# A nanobody against a UPAR/Ly6 domain protein

The starting design was a nanobody that rested its CDRs and several framework side chains against a UPAR/Ly6 domain-containing protein from Episquamata. The complexes were modelled, so every structure and binding outcome here is a prediction, not a measurement.

Target: MNKLLSVGLWILLAFSMVNSLKCYTCLFELKNGTCPSPKPPCIAQSRESCFRQKLFTESVLLYTTAGCAYDCRDVNGGRHIHHVNKCCTTEMCNSP

Starting nanobody: QVQLVESGGGLVQAGDSLRLSCAASGRTSSNYAMGWFRQALGKEREFVAVIFGDTGSTYYTDSVKGRFTISRDNAKNTVYLQMNSLKPEDTAVYYCARPEASPRQSSRSLGPKLYWGQGTQVTVSS

Predicted structure:
């Protein structure tokens, strides 16, 4: 067993834990900003960013959802249920 | 895909009670939230109540607190809205809704994240 490899792995694991990106998580945030069933922040995995997505019907905001998104991209689209998604990469940046 | 069928609406008088049902069918994944919205003639659709399957927590819009109760029967995959002490201002089409909200998403998920039923009319006369 290489003791240098073991120490290097330990340092990389510790370094990864310190640099974890946390994202605000709410599955169903009401129009007034309330999250009735709060969730712990999600820890962004590889290729994930924080997201915040608002859903509308006929231009009326119904609710917002927030969490972690793989290959996140900003979106403004949809037909009957219009949605707007925003991505960000700093700690809890997708908070209300 | 998910299909939602509301039932239990009708014409009642102020002070009466009604119980709405929403049966969900089709393929469902993690289904942590089910809720009710309503839309009165000429008004915007508004939130009424939500129940979270993972915690059993409930939340209500202020105008219905203490009068409406949302509950869930997981064995029947059905959500109920018990409406007591009904008022004329409760008159609306009531929609069952299942948000397809997930704490982890993909950029390829661009479609709508909410399923609606066709609605059930509740009319409360004075």
């Amino acid at each position: 067993m290489n003791k240098l490899l073991s120490v290097g792995l330990w340092i990389l694991l510790a370094f990864s834990m310190v640099n974890s990106l946390k994202c605000y998580t709410c599955l169903f945030e009401l129009k007034n900003g309330t999250c009735p069933s709060p969730k712990p922040p999600c820890i962004a995995q590889s290729r994930e960013s924080c997201f915040r997505q608002k859903l509308f019907t006929e231009s009326v905001l119904l609710y917002t959802t927030a969490g972690c998104a793989y290959d996140c991209r900003d979106v403004n689209g949809g037909r009957h249920i219009h949605h707007v998604n925003k991505c960000c990469t700093t700690e809890m940046c997708n908070s209300p | 895909q998910v299909q939602l069928v509301e039932s239990g609406g009708g014409l009642v008088q102020a002070g009466d009670s009604l119980r709405l049902s929403c049966a969900a069918s089709g393929r469902t994944s993690s289904n942590y939230a089910m809720g009710w919205f309503r839309q009165a003639l000429g008004k915007e659709r508004e939130f009424v109540a939500v129940i979270f399957g993972d915690t059993g927590s409930t939340y209500y819009t202020d105008s219905v607190k203490g009068r409406f109760t949302i509950s869930r029967d997981n064995a029947k995959n059905t959500v109920y809205l018990q409406m007591n002490s009904l008022k004329p201002e409760d008159t609306a089409v009531y929609y069952c809704a299942r948000p397809e909200a997930s704490p982890r998403q993909s950029s390829r998920s661009l479609g709508p994240k909410l399923y609606w039923g066709q609605g059930t009319q509740v009319t409360v006369s004075s």

Numbering runs sequentially along each chain, without an antibody scheme. The nanobody's Phe37, Phe47, Val50, Phe52 and Pro99 gathered around target Phe28, while CDR3 made backbone hydrogen bonds with target Cys68 and Tyr70. Each candidate carried swaps in the nanobody and was compared with the reference, the best design so far.

## The CDR3 backbone and the Phe28 patch

The first candidate was P103T+Q105S. Pro103 had touched target Leu27, and Gln105 target Phe51. Computed binding stayed about level, and the start remained the reference. Thr103 added target Thr25 and Cys26, while Ser105 lost Phe51. Both kept their backbone hydrogen bonds, which may have mattered more.

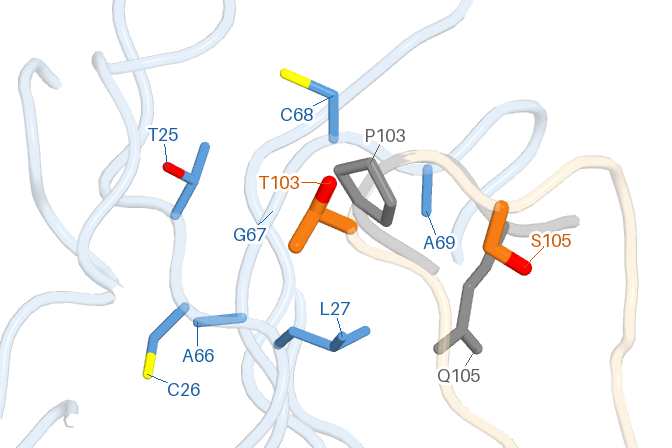
P103T+Q105S near target Leu27 and Cys68, with old side chains gray, new ones orange and target residues blue. Throughout, dashed lines are the polar contacts of just the one model drawn; some don't hold up in repeat predictions, and the text doesn't count them.

F52G+S107T replaced a ring lying against target Phe28, Pro36 and Ser37, and a serine hydrogen-bonded to target Tyr70 and Arg73. The modelled interaction got weaker, with no reliable placement of the nanobody. Removing so much hydrophobic surface was a plausible cause, though the threonine may have contributed.

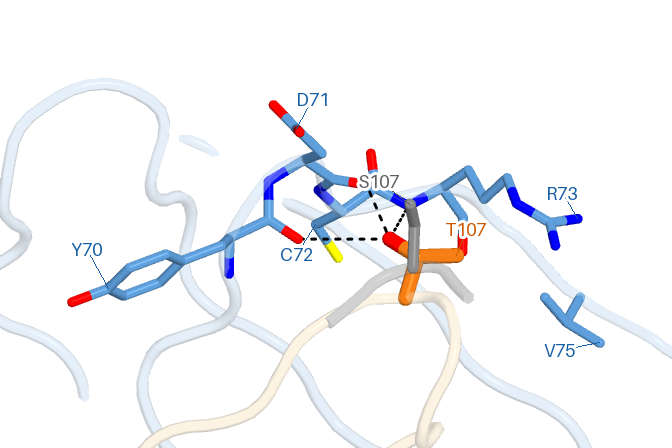
S107T beside target Tyr70, Asp71 and Arg73.

In P103F+R104F, phenylalanines replaced the proline by target Leu27 and an arginine that bonded to target Glu48 and the Ile43 backbone. This was expected to reduce affinity greatly. The model found no convincing arrangement; both crowding and the loss of arginine's polar bonds could have been responsible.

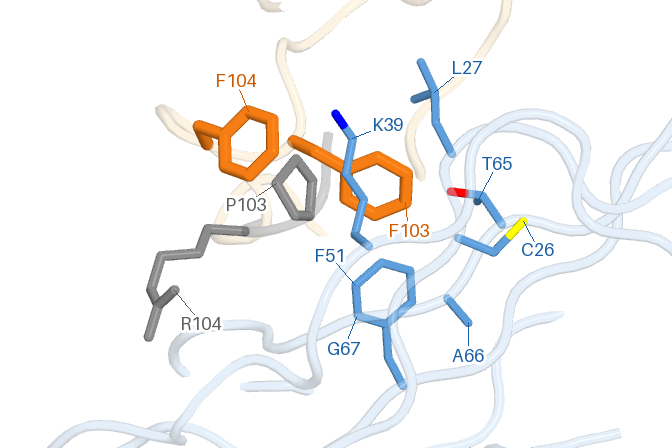
P103F+R104F near target Leu27, Phe51 and Thr65.

V50E changed a valine that touched target Phe28. Computed binding went down sharply, and the complex's geometry became uncertain. A carboxylate probably paid heavily to shed its water in such a hydrophobic pocket.

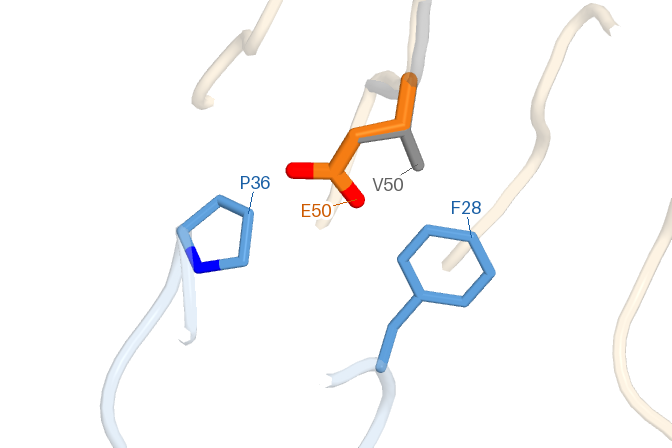
V50E, laid onto the earlier design's pose, with target Phe28 and Pro36.

T55R+P103K altered a threonine that grazed target Ser37, along with the proline against target Leu27. The modelled interaction weakened, and no dependable pose emerged. Either long, charged side chain might have fitted poorly.

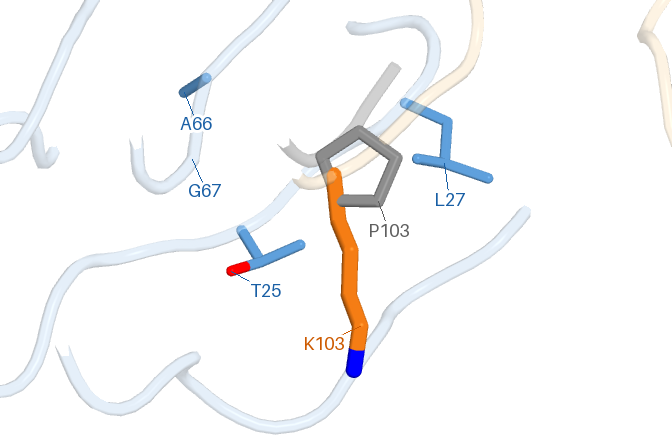
P103K near target Thr25 and Leu27.

Y32F+Y59L changed two tyrosines, the first against target Leu27 and the second against target Leu30, Thr34 and Pro36. Computed binding hardly moved. Phe32 made no lasting contact and Leu59 kept only Leu30, suggesting that the lost contacts had contributed little.

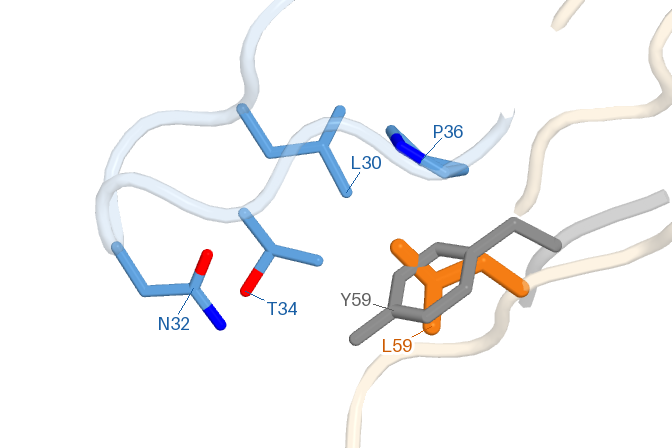
Y59L near target Leu30, Thr34 and Pro36.

P99I+P103V replaced prolines touching target Phe28 and Tyr63, and target Leu27, respectively. The pair was expected to enhance affinity and became the reference. Ile99 kept both partners, while Val103 added target Thr25 and Cys26 and retained its backbone bond to Cys68. Branched hydrophobic side chains may have filled these spaces better, but neither swap was tested alone.

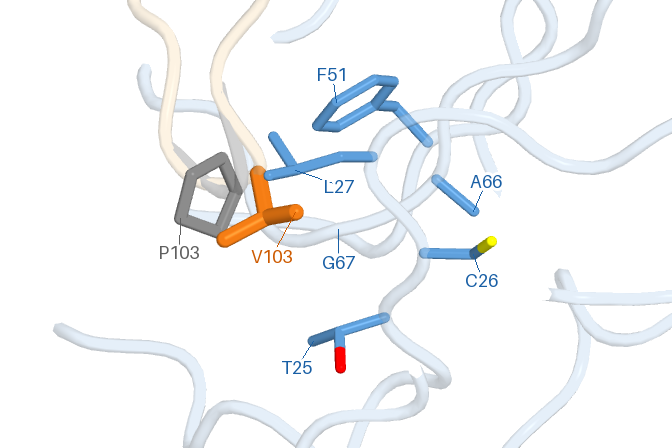
P103V among target Thr25, Cys26 and Leu27.

## CDR3 along the target strands

Q105K changed a glutamine that now touched target Phe51 and hydrogen-bonded to target Gln53, Cys68 and Tyr70. Computed binding was essentially unchanged. Lysine preserved all these contacts, presumably because it also offers a long stem and a hydrogen-bond donor.

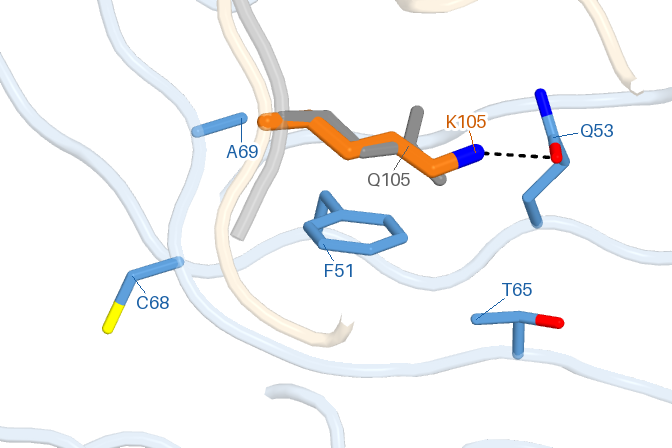
Q105K beside target Phe51 and Gln53.

Q105K+S107P repeated that swap on the same reference and replaced the serine that touched target Asp71 and paired with the Tyr70 backbone. The modelled interaction remained about as strong. Proline, which has no backbone NH, lost the hydrogen bond but leaned on both target residues, perhaps compensating.

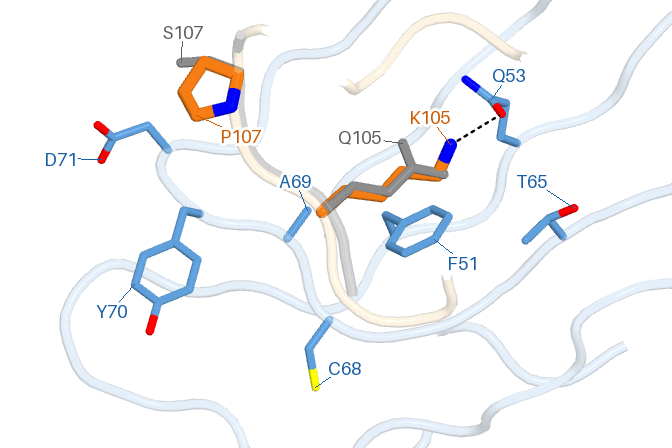
Q105K+S107P near target Phe51, Tyr70 and Asp71.

With S102D, the change fell on a serine that only brushed target Leu27, Phe51 and Thr65. Computed binding went down. Aspartate's contacts were equally faint and did not explain the drop, although a charge may have been unwelcome in these largely nonpolar surroundings.

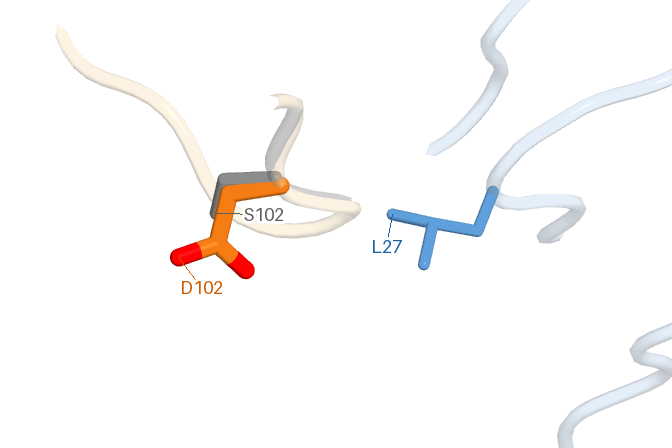
S102D near target Leu27.

Q105K+R108K combined the swap beside target Phe51 and Gln53 with one at an arginine lacking steady contacts. No real change in affinity was expected, so P99I+P103V remained the reference. Lys105 kept the glutamine's partners and Lys108 found none, consistent with a peripheral position.

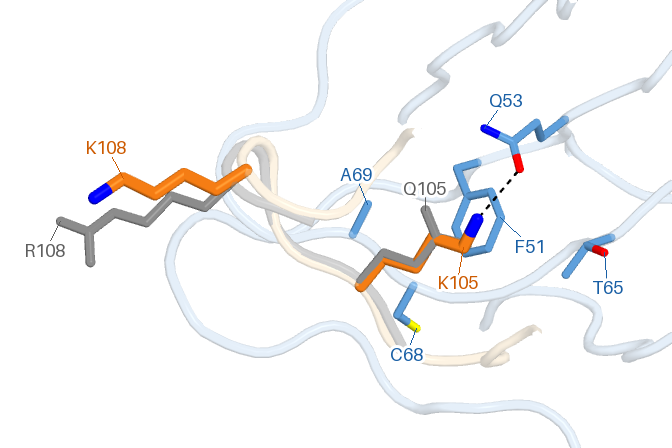
Q105K+R108K, with target Phe51 and Gln53.

## CDR2 and the surface around Leu62 and Ile81

Y59I replaced a tyrosine whose only partner in the reference was target Leu30. The modelled interaction got much stronger, and this candidate became the reference. Ile59 met target Leu62 instead, and the framework's Phe37, Arg45 and Phe47 gained target Ile81, His80 and Thr57, respectively. The nanobody had apparently resettled. Leucine, paired earlier with Y32F, had brought no such gain, so smaller size alone seemed an insufficient explanation.

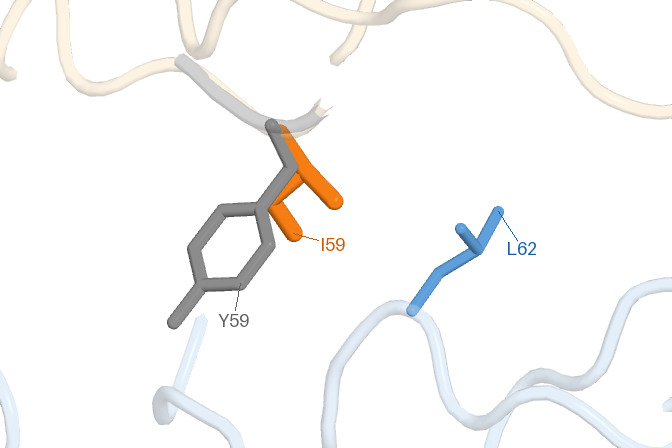
Y59I beside target Leu62, with the old binder laid onto the new pose.

I59Q+L114I changed that isoleucine against target Leu62 and a leucine now against target Ile81. Computed binding went up, making this the reference. Gln59 touched target Lys31 and hydrogen-bonded to the Leu62 backbone, while Ile114 stayed on Ile81. The new bond may have helped, though the two swaps could not be separated.

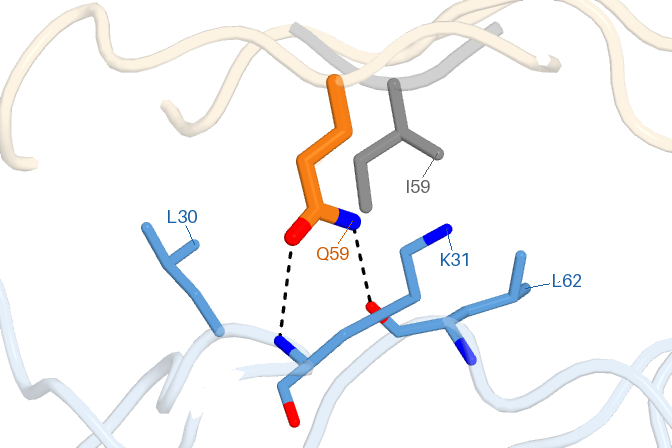
I59Q near target Leu30, Lys31 and Leu62.

P112L replaced a proline resting on target Leu55 and His83. It was expected to reduce affinity. Leucine kept both, added target Ile81 and made a backbone hydrogen bond to His83, while the nanobody's Gln105 lost its bond to target Gln53. Proline's rigidity may have been worth more than the extra contacts.

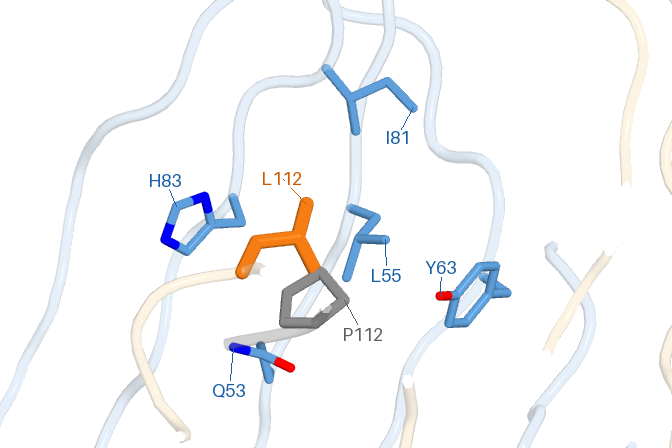
P112L among target Leu55, Ile81 and His83.

## Polar anchors and the Phe28 loop

R104L removed the arginine's salt bridge to target Glu48 and its hydrogen bond to the Ile43 backbone. Computed binding fell steeply. Leucine only skimmed target Leu27, Phe51, Thr65 and Cys68. Like phenylalanine earlier, it could supply neither bond, which pointed to arginine as an anchor.

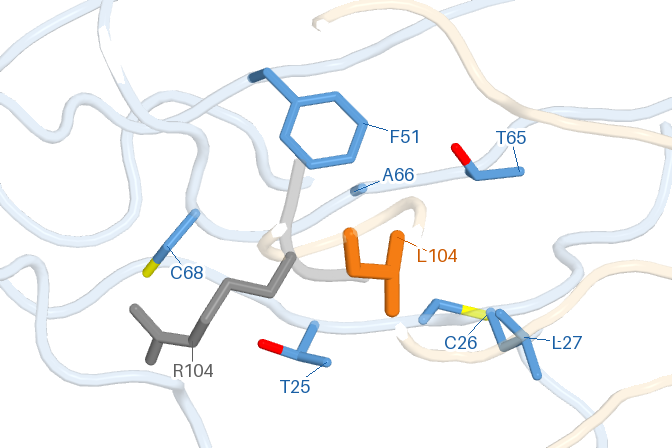
R104L near target Leu27, Phe51 and Thr65.

T55D+S106T changed a threonine now seated on target Pro36 and Ser37, and a serine in faint contact with target Tyr70. The modelled interaction became much weaker. Asp55 merely grazed Ser37, and Thr106 stayed marginal. As with the earlier arginine, charge may have suited position 55 poorly, but neither was tested alone.

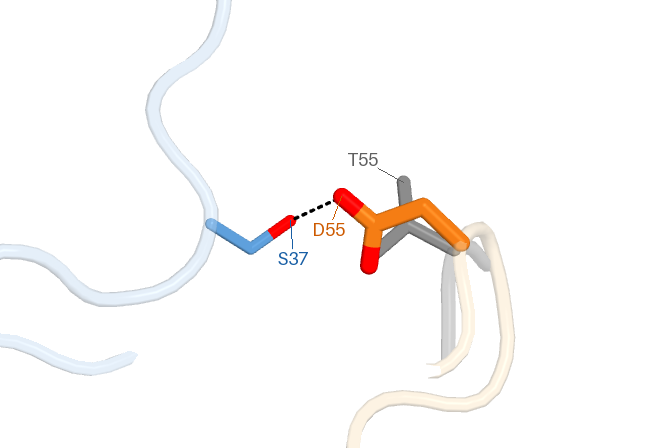
T55D near target Ser37, with the old binder laid onto the new pose.

F52K+S57E replaced the ring now touching target Phe28, Leu30 and Tyr63, and a serine just reaching target Pro36. Computed binding declined. Lys52 touched Tyr63 and bonded to the target's Leu62 backbone but left Phe28 and Leu30; Glu57 only brushed target Lys31. The polar bond probably could not repay the lost hydrophobic packing.

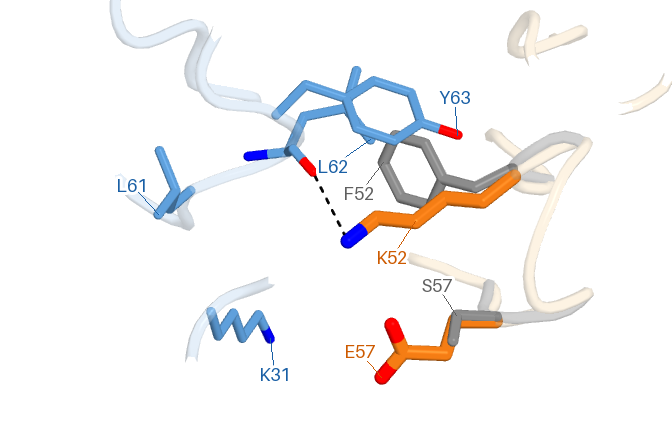
F52K+S57E near target Lys31, Leu62 and Tyr63, with the old binder laid onto the new pose.

A33L+F52M altered an alanine against target Phe28 and that same ring against Phe28, Leu30 and Tyr63. The pair was expected to reduce affinity. Leu33 added Tyr63, while Met52 lost it. Flexible methionine may have fitted less well than the ring, or leucine may have crowded the site.

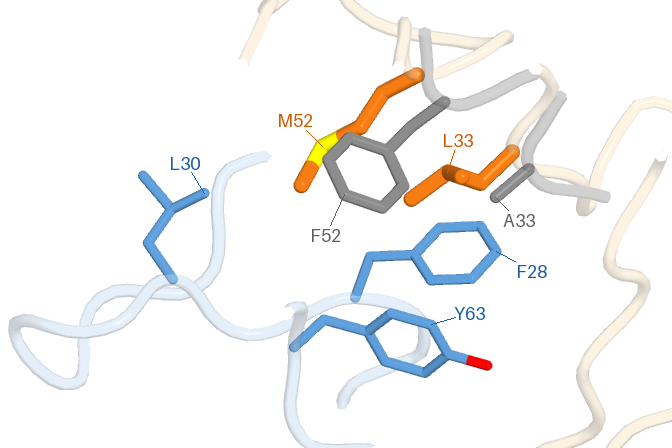
A33L+F52M around target Phe28, Leu30 and Tyr63.

## What the target wants

The best design was the I59Q+L114I candidate, which differed from the start by Y59Q+P99I+P103V+L114I. Its computed binding was far stronger than the start's, and its interface was modelled with confidence.

Final nanobody: QVQLVESGGGLVQAGDSLRLSCAASGRTSSNYAMGWFRQALGKEREFVAVIFGDTGSTQYTDSVKGRFTISRDNAKNTVYLQMNSLKPEDTAVYYCARIEASVRQSSRSLGPKIYWGQGTQVTVSS

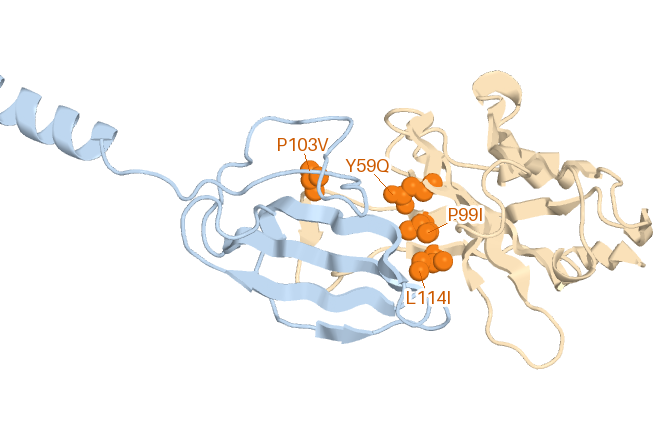
The whole final complex, with the target pale blue, the binder pale orange and side chains differing from the start as orange spheres.

The predictions favored hydrophobic cover for target Phe28, Leu30 and Tyr63, with phenylalanine at nanobody position 52, although every replacement there came with another swap. They favored branched hydrophobic residues at 99 and 103 as a pair, and isoleucine at 59, or better still glutamine together with Ile114.

In CDR3, they favored Arg104 reaching target Glu48 and Ile43, Pro112 against target Leu55 and His83, and backbone pairing with target Cys68 and Tyr70. Positions 105 and 108 accepted lysine. The changes to avoid were acidic residues at nanobody positions 50 and 102, hydrophobic replacements for Arg104 and, less certainly, charge at 55 or long or bulky side chains at 103.